# A Minibinder Against a Nudix Hydrolase Domain-Containing Protein

The target is a Nudix hydrolase domain-containing protein.

Target sequence: MASPGSQRKAFSVAIFARHQARVLLIHHHRLKTWLPVGGELEEGETPLQAAHRELREETGLSGKFVESQSSVHGTPNGFIGYEEHAAGSKGLHMNFCFLADVDTDVIKPNEEFSNIRWVSSSTEIEDAPLNVKQILSKIL

Starting binder sequence: MSDEEEDRRFNRQMAESYRAMLAALEQYMDERPEYDEETRREMIEHLREQFRAIAEAYARRRRRR

Modelled complex:
């Protein structure tokens, strides 16, 4: 759990890119764990705008952020929940999570990730945060 | 699309998105005892500040056009 005190806090997004009942996880070089793609919001971005940008920048993919199943009016397409996690030297990420369907599992090379993996169930990954595994169990 | 129509669409989308994100944040905090009333207020203010910054960035873009 991240230290709460005077720690830096930033809003961020995560994108669970899904292809043929598998979800993309990346092994983050800095954080040394399996995570969905994502990153911090830029000034002037909504969470959904940031989700599209981060997915494109980190993987080259354009995702279809599908209509939300939430009963909350105005929920952005693809939005599947809010959570918080430690982001190492970047402090606490106040994270908005999205599901996006993609039409290929071929991604651009990205030196920020030490590895990538397309998983078909939450039980395939032990070294991932609990919240990531919980989301995977809902969308797979 | 007219400038006035664009502004109305932006404002509507912002209000809807804020409400949805706030609901998600409040649900998260409701499930966790470490969020006392002061911390809860602080987190909600962070969200409000983020959306205020989005609106300010939109206004800056409008002035440059």
């Amino acid at each position: 759990m991240a230290s709460p005190g005077s720690q830096r806090k930033a809003f961020s997004v995560a994108i669970f890119a899904r292809h043929q009942a598998r979800v993309l996880l990346i092994h983050h070089h800095r954080l040394k764990t399996w995570l969905p793609v994502g990153g911090e919001l830029e000034e002037g971005e909504t969470p959904l705008q940031a989700a599209h940008r981060e997915l494109r920048e980190e993987t080259g993919l354009s995702g279809k952020f599908v209509e939300s199943q939430s009963s909350v009016h105005g929920t952005p397409n693809g939005f599947i929940g809010y959570e918080e996690h430690a982001a190492g030297s970047k402090g606490l990420h106040m994270n908005f999570c999205f599901l996006a369907d993609v039409d290929t599992d071929v991604i651009k090379p990205n030196e920020e990730f030490s590895n990538i993996r397309w998983v078909s169930s939450s039980t395939e990954i032990e070294d991932a945060p609990l919240n990531v595994k919980q989301i995977l169990s809902k969308i797979l | 699309m007219s400038d006035e129509e664009e502004d109305r669409r932006f404002n509507r989308q912002m209000a809807e998105s804020y409400r949805a994100m706030l609901a998600a944040l409040e649900q998260y905090m409701d499930e966790r005892p470490e969020y006392d009333e002061e911390t809860r207020r602080e987190m909600i203010e962070h969200l409000r500040e983020q959306f205020r910054a989005i609106a300010e960035a939109y206004a800056r873009r409008r002035r440059r056009r």

All structures and binding outcomes described here are computational predictions, and none has been measured.

## The second helix and the target loop around Glu43

The first variant, p.Arg60Lys, ranks about level with the starting design, which remains the current lead. Arg60, in the binder's second helix, forms a salt bridge with target Glu43, whereas the shorter lysine keeps the charge but finds no lasting partner. The bridge therefore seems to contribute little.

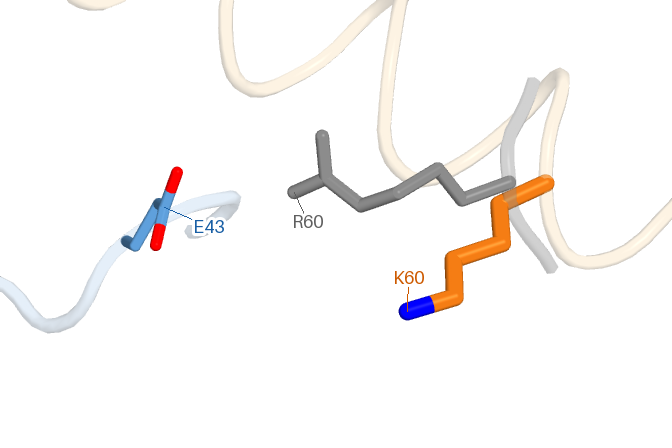
The p.Arg60Lys substitution, with the old side chain in gray, the new one in orange and target Glu43 in blue. Here and below, any dashes link polar atoms that lie close in one sampled model; the discussion ignores those that don't recur across predictions.

The substitution p.Gln50Tyr leaves predicted affinity essentially unchanged and is not kept. Binder Gln50 rests against target Phe11 and Leu41. Tyrosine preserves those contacts and adds a hydrogen bond to the backbone of target Glu45, which may only just repay the cost of accommodating a ring.

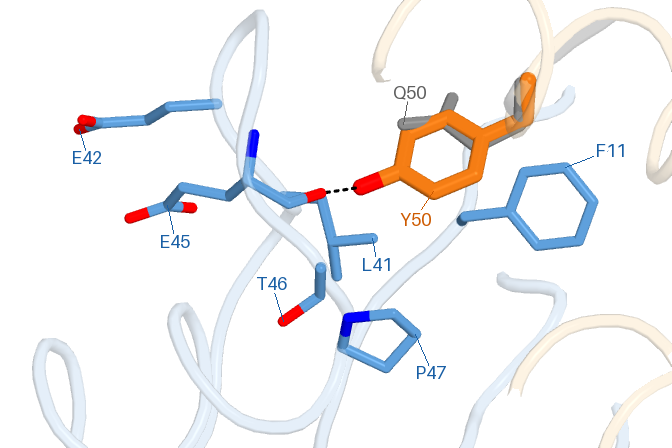
Close-up of p.Gln50Tyr with target Phe11, Leu41 and Glu45.

With p.Gln50Phe, the design ranks lower than the current lead. Phenylalanine also meets target Phe11 and Leu41 and reaches Pro47, but its side chain cannot form hydrogen bonds. Since glutamine and tyrosine both fare better, a polar group probably suits this position beside the target's loop backbone.

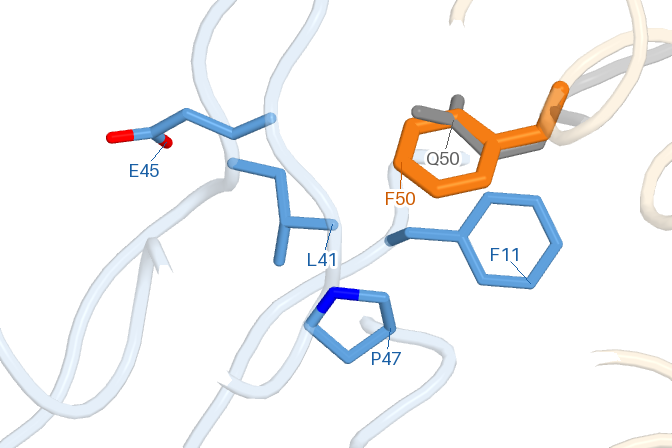
Close-up of p.Gln50Phe with target Phe11, Leu41, Glu45 and Pro47.

## The hydrophobic surface around target Phe96 and Phe11

Predicted affinity holds steady with p.Met21Phe, and methionine stays. From the binder's first helix, Met21 lies against target Pro47, Pro76, Phe79 and Phe96. Phenylalanine covers the same patch and extends to target Phe98, suggesting that either hydrophobic side chain serves and that the extra reach adds little.

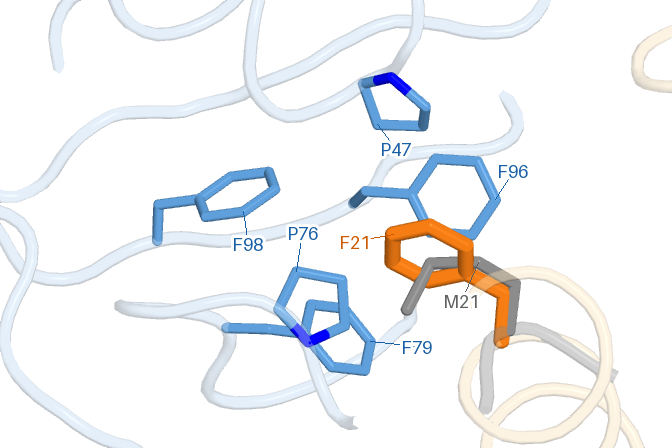
The p.Met21Phe substitution among target Pro47, Pro76, Phe79, Phe96 and Phe98.

The p.Leu47Tyr variant is expected to be a far weaker binder. Leu47, in the binder's second helix, makes a nonpolar contact with target Phe11, and with tyrosine there the binder cannot be placed reliably. A longer, rigid side chain with a polar tip may fit poorly against this surface.

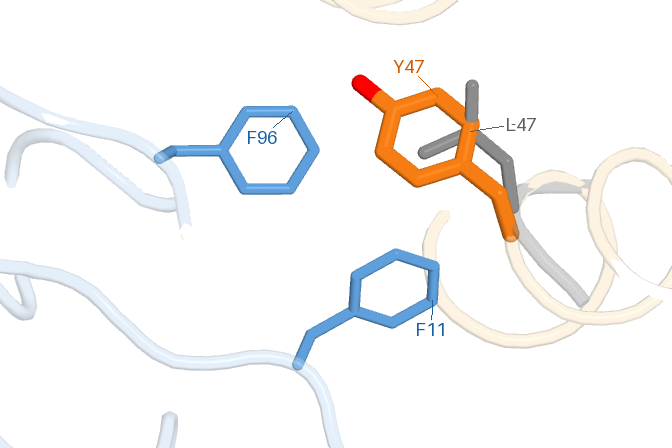
Close-up of p.Leu47Tyr with target Phe11 and Phe96.

## The target's Tyr82 strand and the preceding loop

Introducing p.Tyr28Gln makes the design rank far worse. Tyr28, in the binder's first helix, lies along target Tyr82, Glu83 and Glu84, while the glutamine variant yields no trustworthy model of the complex. The broad aromatic face plausibly covers this strand in a way that a flexible amide cannot.

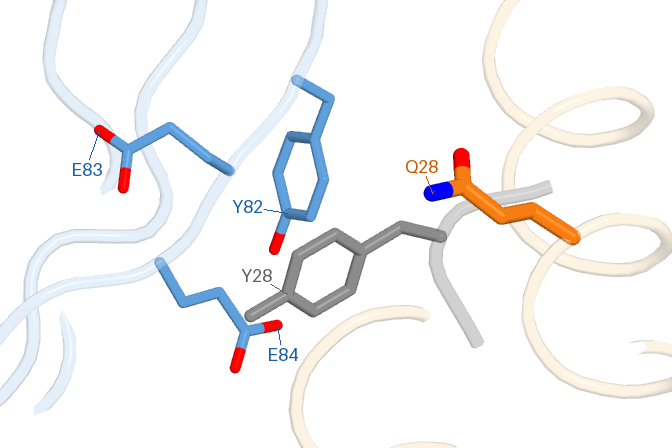
The p.Tyr28Gln variant laid onto the earlier design's pose, with target Tyr82, Glu83 and Glu84.

The substitution p.Ala20Phe is predicted to impair binding severely. Binder Ala20 touches Thr75 in a target loop, and after the change no dependable binding arrangement emerges. The first helix probably approaches closely enough here to admit a methyl group but not a phenyl ring.

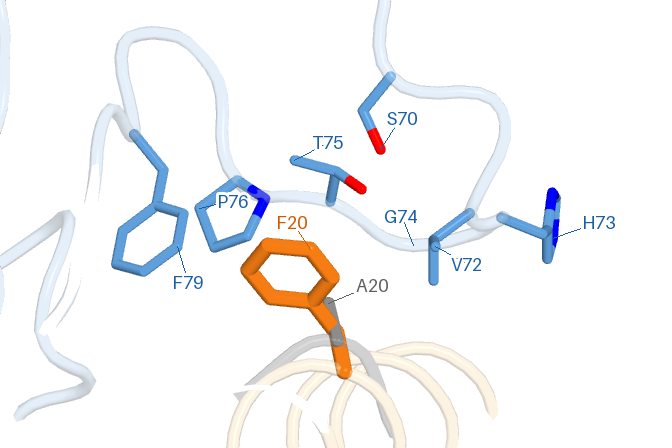
Close-up of p.Ala20Phe with target residues including Val72, His73, Thr75 and Pro76.

For p.Tyr28Arg, predicted affinity decreases sharply. Arginine might seem a good match for target Glu83 and Glu84, yet it loses both and retains only Tyr82. Elsewhere, binder Tyr35 and Met43 settle against target Glu84, and binder Glu42 gains a salt bridge to target Lys9, without making up the loss. Together with the glutamine result, this suggests that ring packing matters more than complementary charge at position 28.

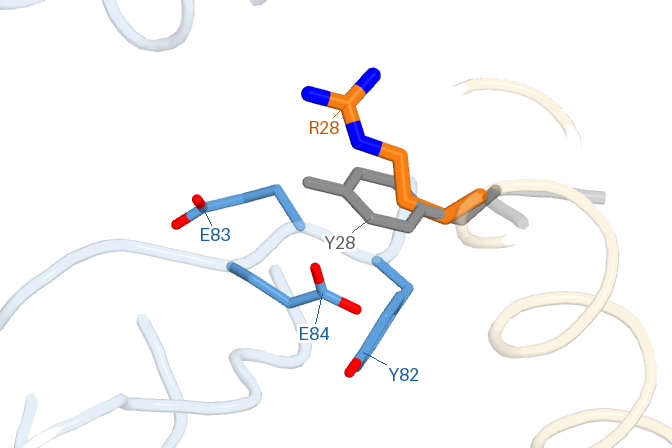
Close-up of p.Tyr28Arg with target Tyr82, Glu83 and Glu84.

The p.Tyr35Phe variant ranks far lower than the current lead, still the starting design. Tyr35, in the loop between the binder's helices, forms a hydrogen bond to target Glu84. Phenylalanine lacks only the hydroxyl, yet the binder's placement becomes uncertain, which points to that bond as an important anchor.

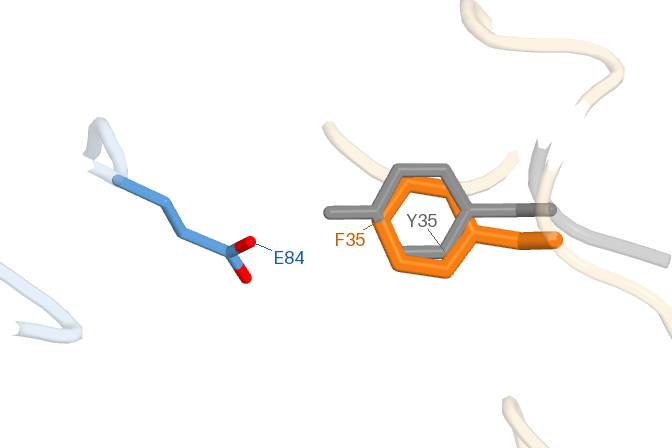
The p.Tyr35Phe substitution beside target Glu84.

## The second helix along target Thr46 and Phe11

With p.Ile54Val, predicted affinity increases, and this variant becomes the current lead. Valine touches the same target residues as isoleucine, Gly44, Glu45 and Thr46, while being one carbon smaller. Binder Gln50 gains a hydrogen bond to the backbone of target Glu42, and binder Phe51 now meets target Pro47, although binder Met14 loses touch with target Thr46 in this model. The smaller branched side chain may let the helix seat more snugly against the loop, so that the benefit arises through its neighbors.

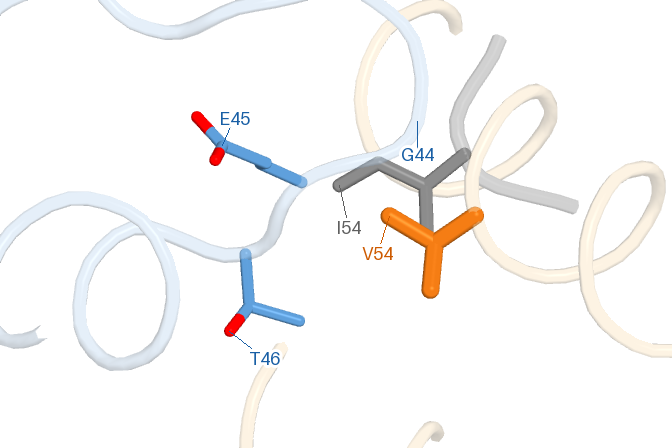
Close-up of p.Ile54Val with target Gly44, Glu45 and Thr46.

Added to this new lead, p.Phe51Val ranks far worse and is dropped. Valine fails to maintain the contact that binder Phe51 makes with target Pro47, and binder Leu47 also parts from target Phe96. Aromatic rings pair well with proline, and this one may also support the surrounding hydrophobic packing.

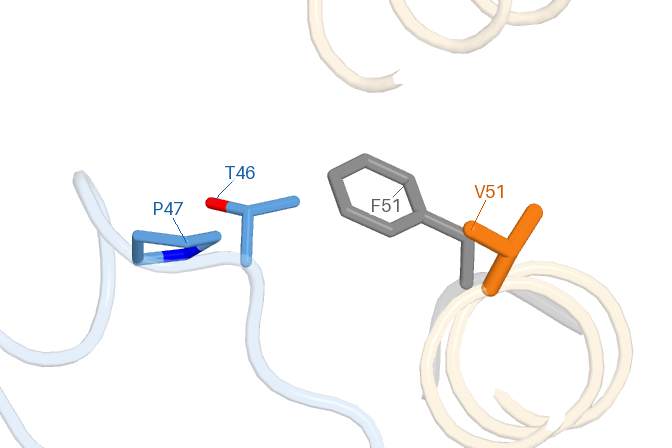
The p.Phe51Val substitution beside target Thr46 and Pro47.

The substitution p.His46Arg is predicted to improve binding and joins Val54 in the current lead. Binder His46 contacts only target Phe11, whereas arginine lies against Lys9, Phe11 and Met94. No salt bridge appears for the arginine, and target Lys9 is itself positive, so the gain more likely reflects a long side chain covering more of the strands than an attraction between charges.

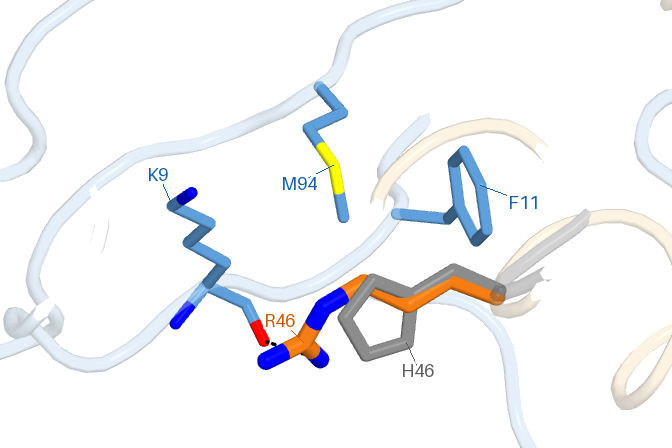
Close-up of p.His46Arg with target Lys9, Phe11 and Met94.

## The first helix and the binder's connecting loop

The p.Glu16His variant ranks on a par with the current lead and is not adopted. Binder Glu16 forms a hydrogen bond to target His73, while histidine gives that up and leans on target Gly74. Either the bond is worth little or the new contact offsets its loss.

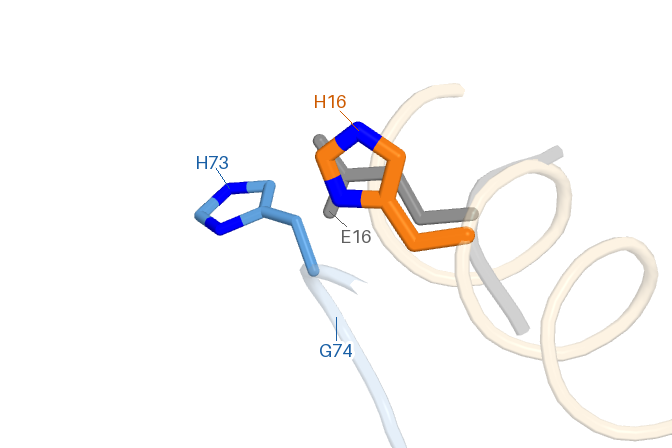
Close-up of p.Glu16His with target His73 and Gly74.

Predicted affinity decreases steeply with p.Leu25Tyr. Binder Leu25 sits against target Tyr82, and tyrosine keeps that contact while reaching target Phe11. However, the salt bridge between binder Glu42 and target Lys9, present in the current lead, disappears. These contacts do not clearly explain so large a drop, though the ring may nudge the helices out of position.

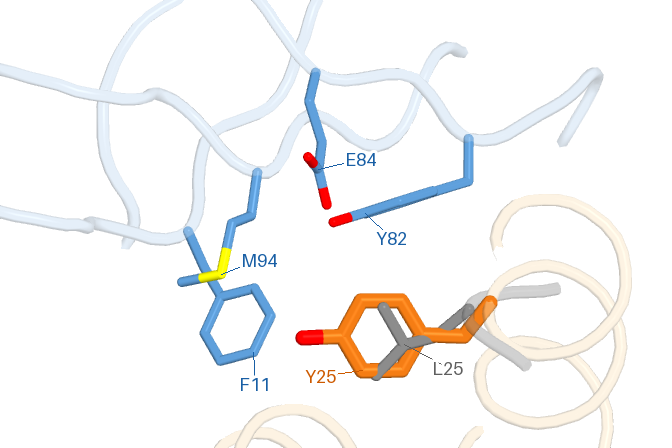
The p.Leu25Tyr substitution among target Phe11, Tyr82, Glu84 and Met94.

At the same position, p.Leu25Trp is expected to give a much weaker binder. Leucine's fit against target Tyr82 gives way to a complex too uncertain to interpret. The results for both aromatic replacements suggest a space that holds leucine but has little room for a large ring.

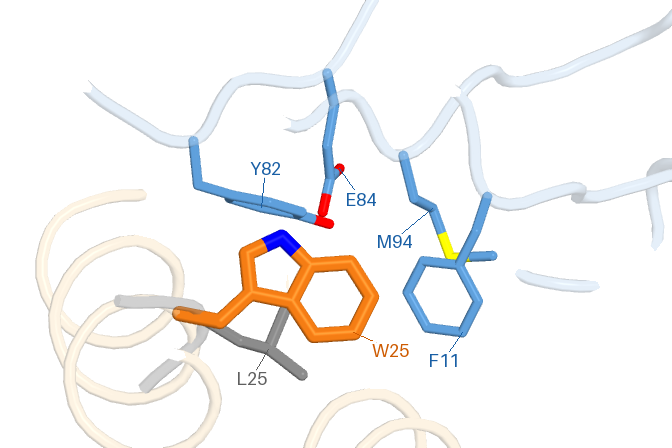
The p.Leu25Trp variant laid onto the earlier design's pose, with target Phe11, Tyr82, Glu84 and Met94.

The substitution p.Glu16Gln makes no appreciable difference to the ranking, so glutamate stays. Glutamine preserves the hydrogen bond to target His73 and also touches Gly74. With glutamate, histidine and glutamine performing alike, a negative charge appears unnecessary here.

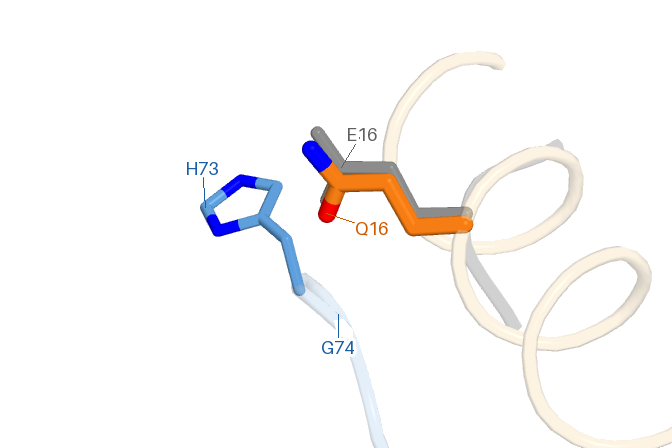
Close-up of p.Glu16Gln with target His73 and Gly74.

With p.Asp36Asn, the design ranks about the same, and the current lead stands. Neither side chain at this binder loop position engages the target consistently, which probably explains why removing the charge matters so little.

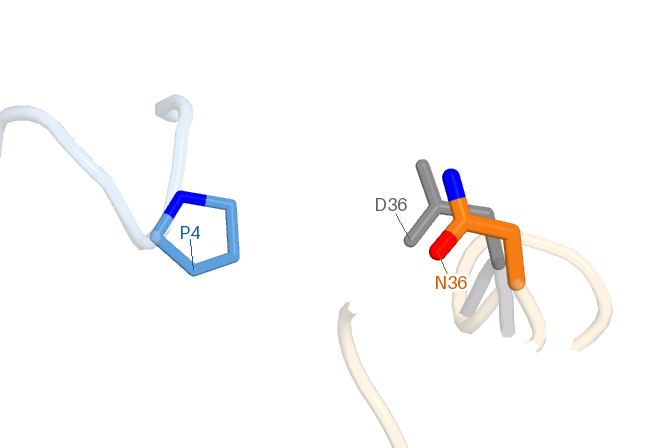
Close-up of p.Asp36Asn with target Pro4.

## The interface as a whole

The best design overall carries p.Ile54Val and p.His46Arg. It ranks far higher than the starting design, and its interface is predicted with confidence.

Final binder sequence: MSDEEEDRRFNRQMAESYRAMLAALEQYMDERPEYDEETRREMIERLREQFRAVAEAYARRRRRR

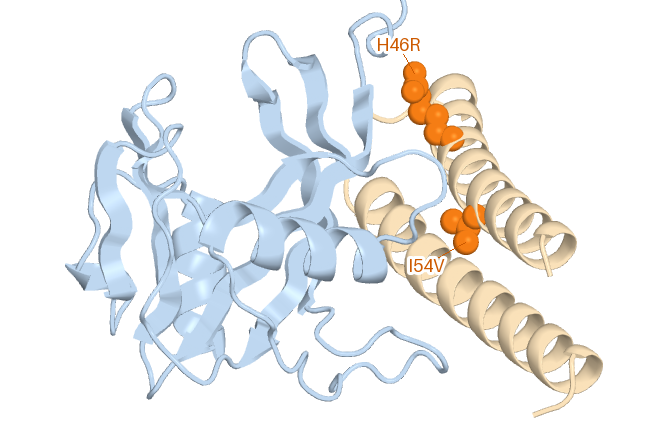
The final complex, with the target in pale blue, the binder in pale orange and the substituted Arg46 and Val54 side chains as orange spheres.

The predictions favor a binder whose hydrophobic side chains are closely matched in size to the target surface. That means leucine at binder position 47 against target Phe11 and Phe96, leucine at 25 against target Tyr82, phenylalanine at 51 against target Pro47, and a small residue at 20 beside target Thr75. Methionine or phenylalanine serves at 21. At the target's Tyr82 to Glu84 strand, the models favor tyrosine at both 28 and 35, apparently for the ring of the former and the hydroxyl of the latter.

Along the second helix, they favor a long arginine at 46, a compact valine at 54 and a side chain capable of hydrogen bonding at 50. Binder positions 16, 36 and 60 tolerate the polar replacements tried. The changes they disfavor are bulky aromatics at 20, 25 or 47, loss of the ring at 28 or 51, and a purely nonpolar ring at 35 or 50.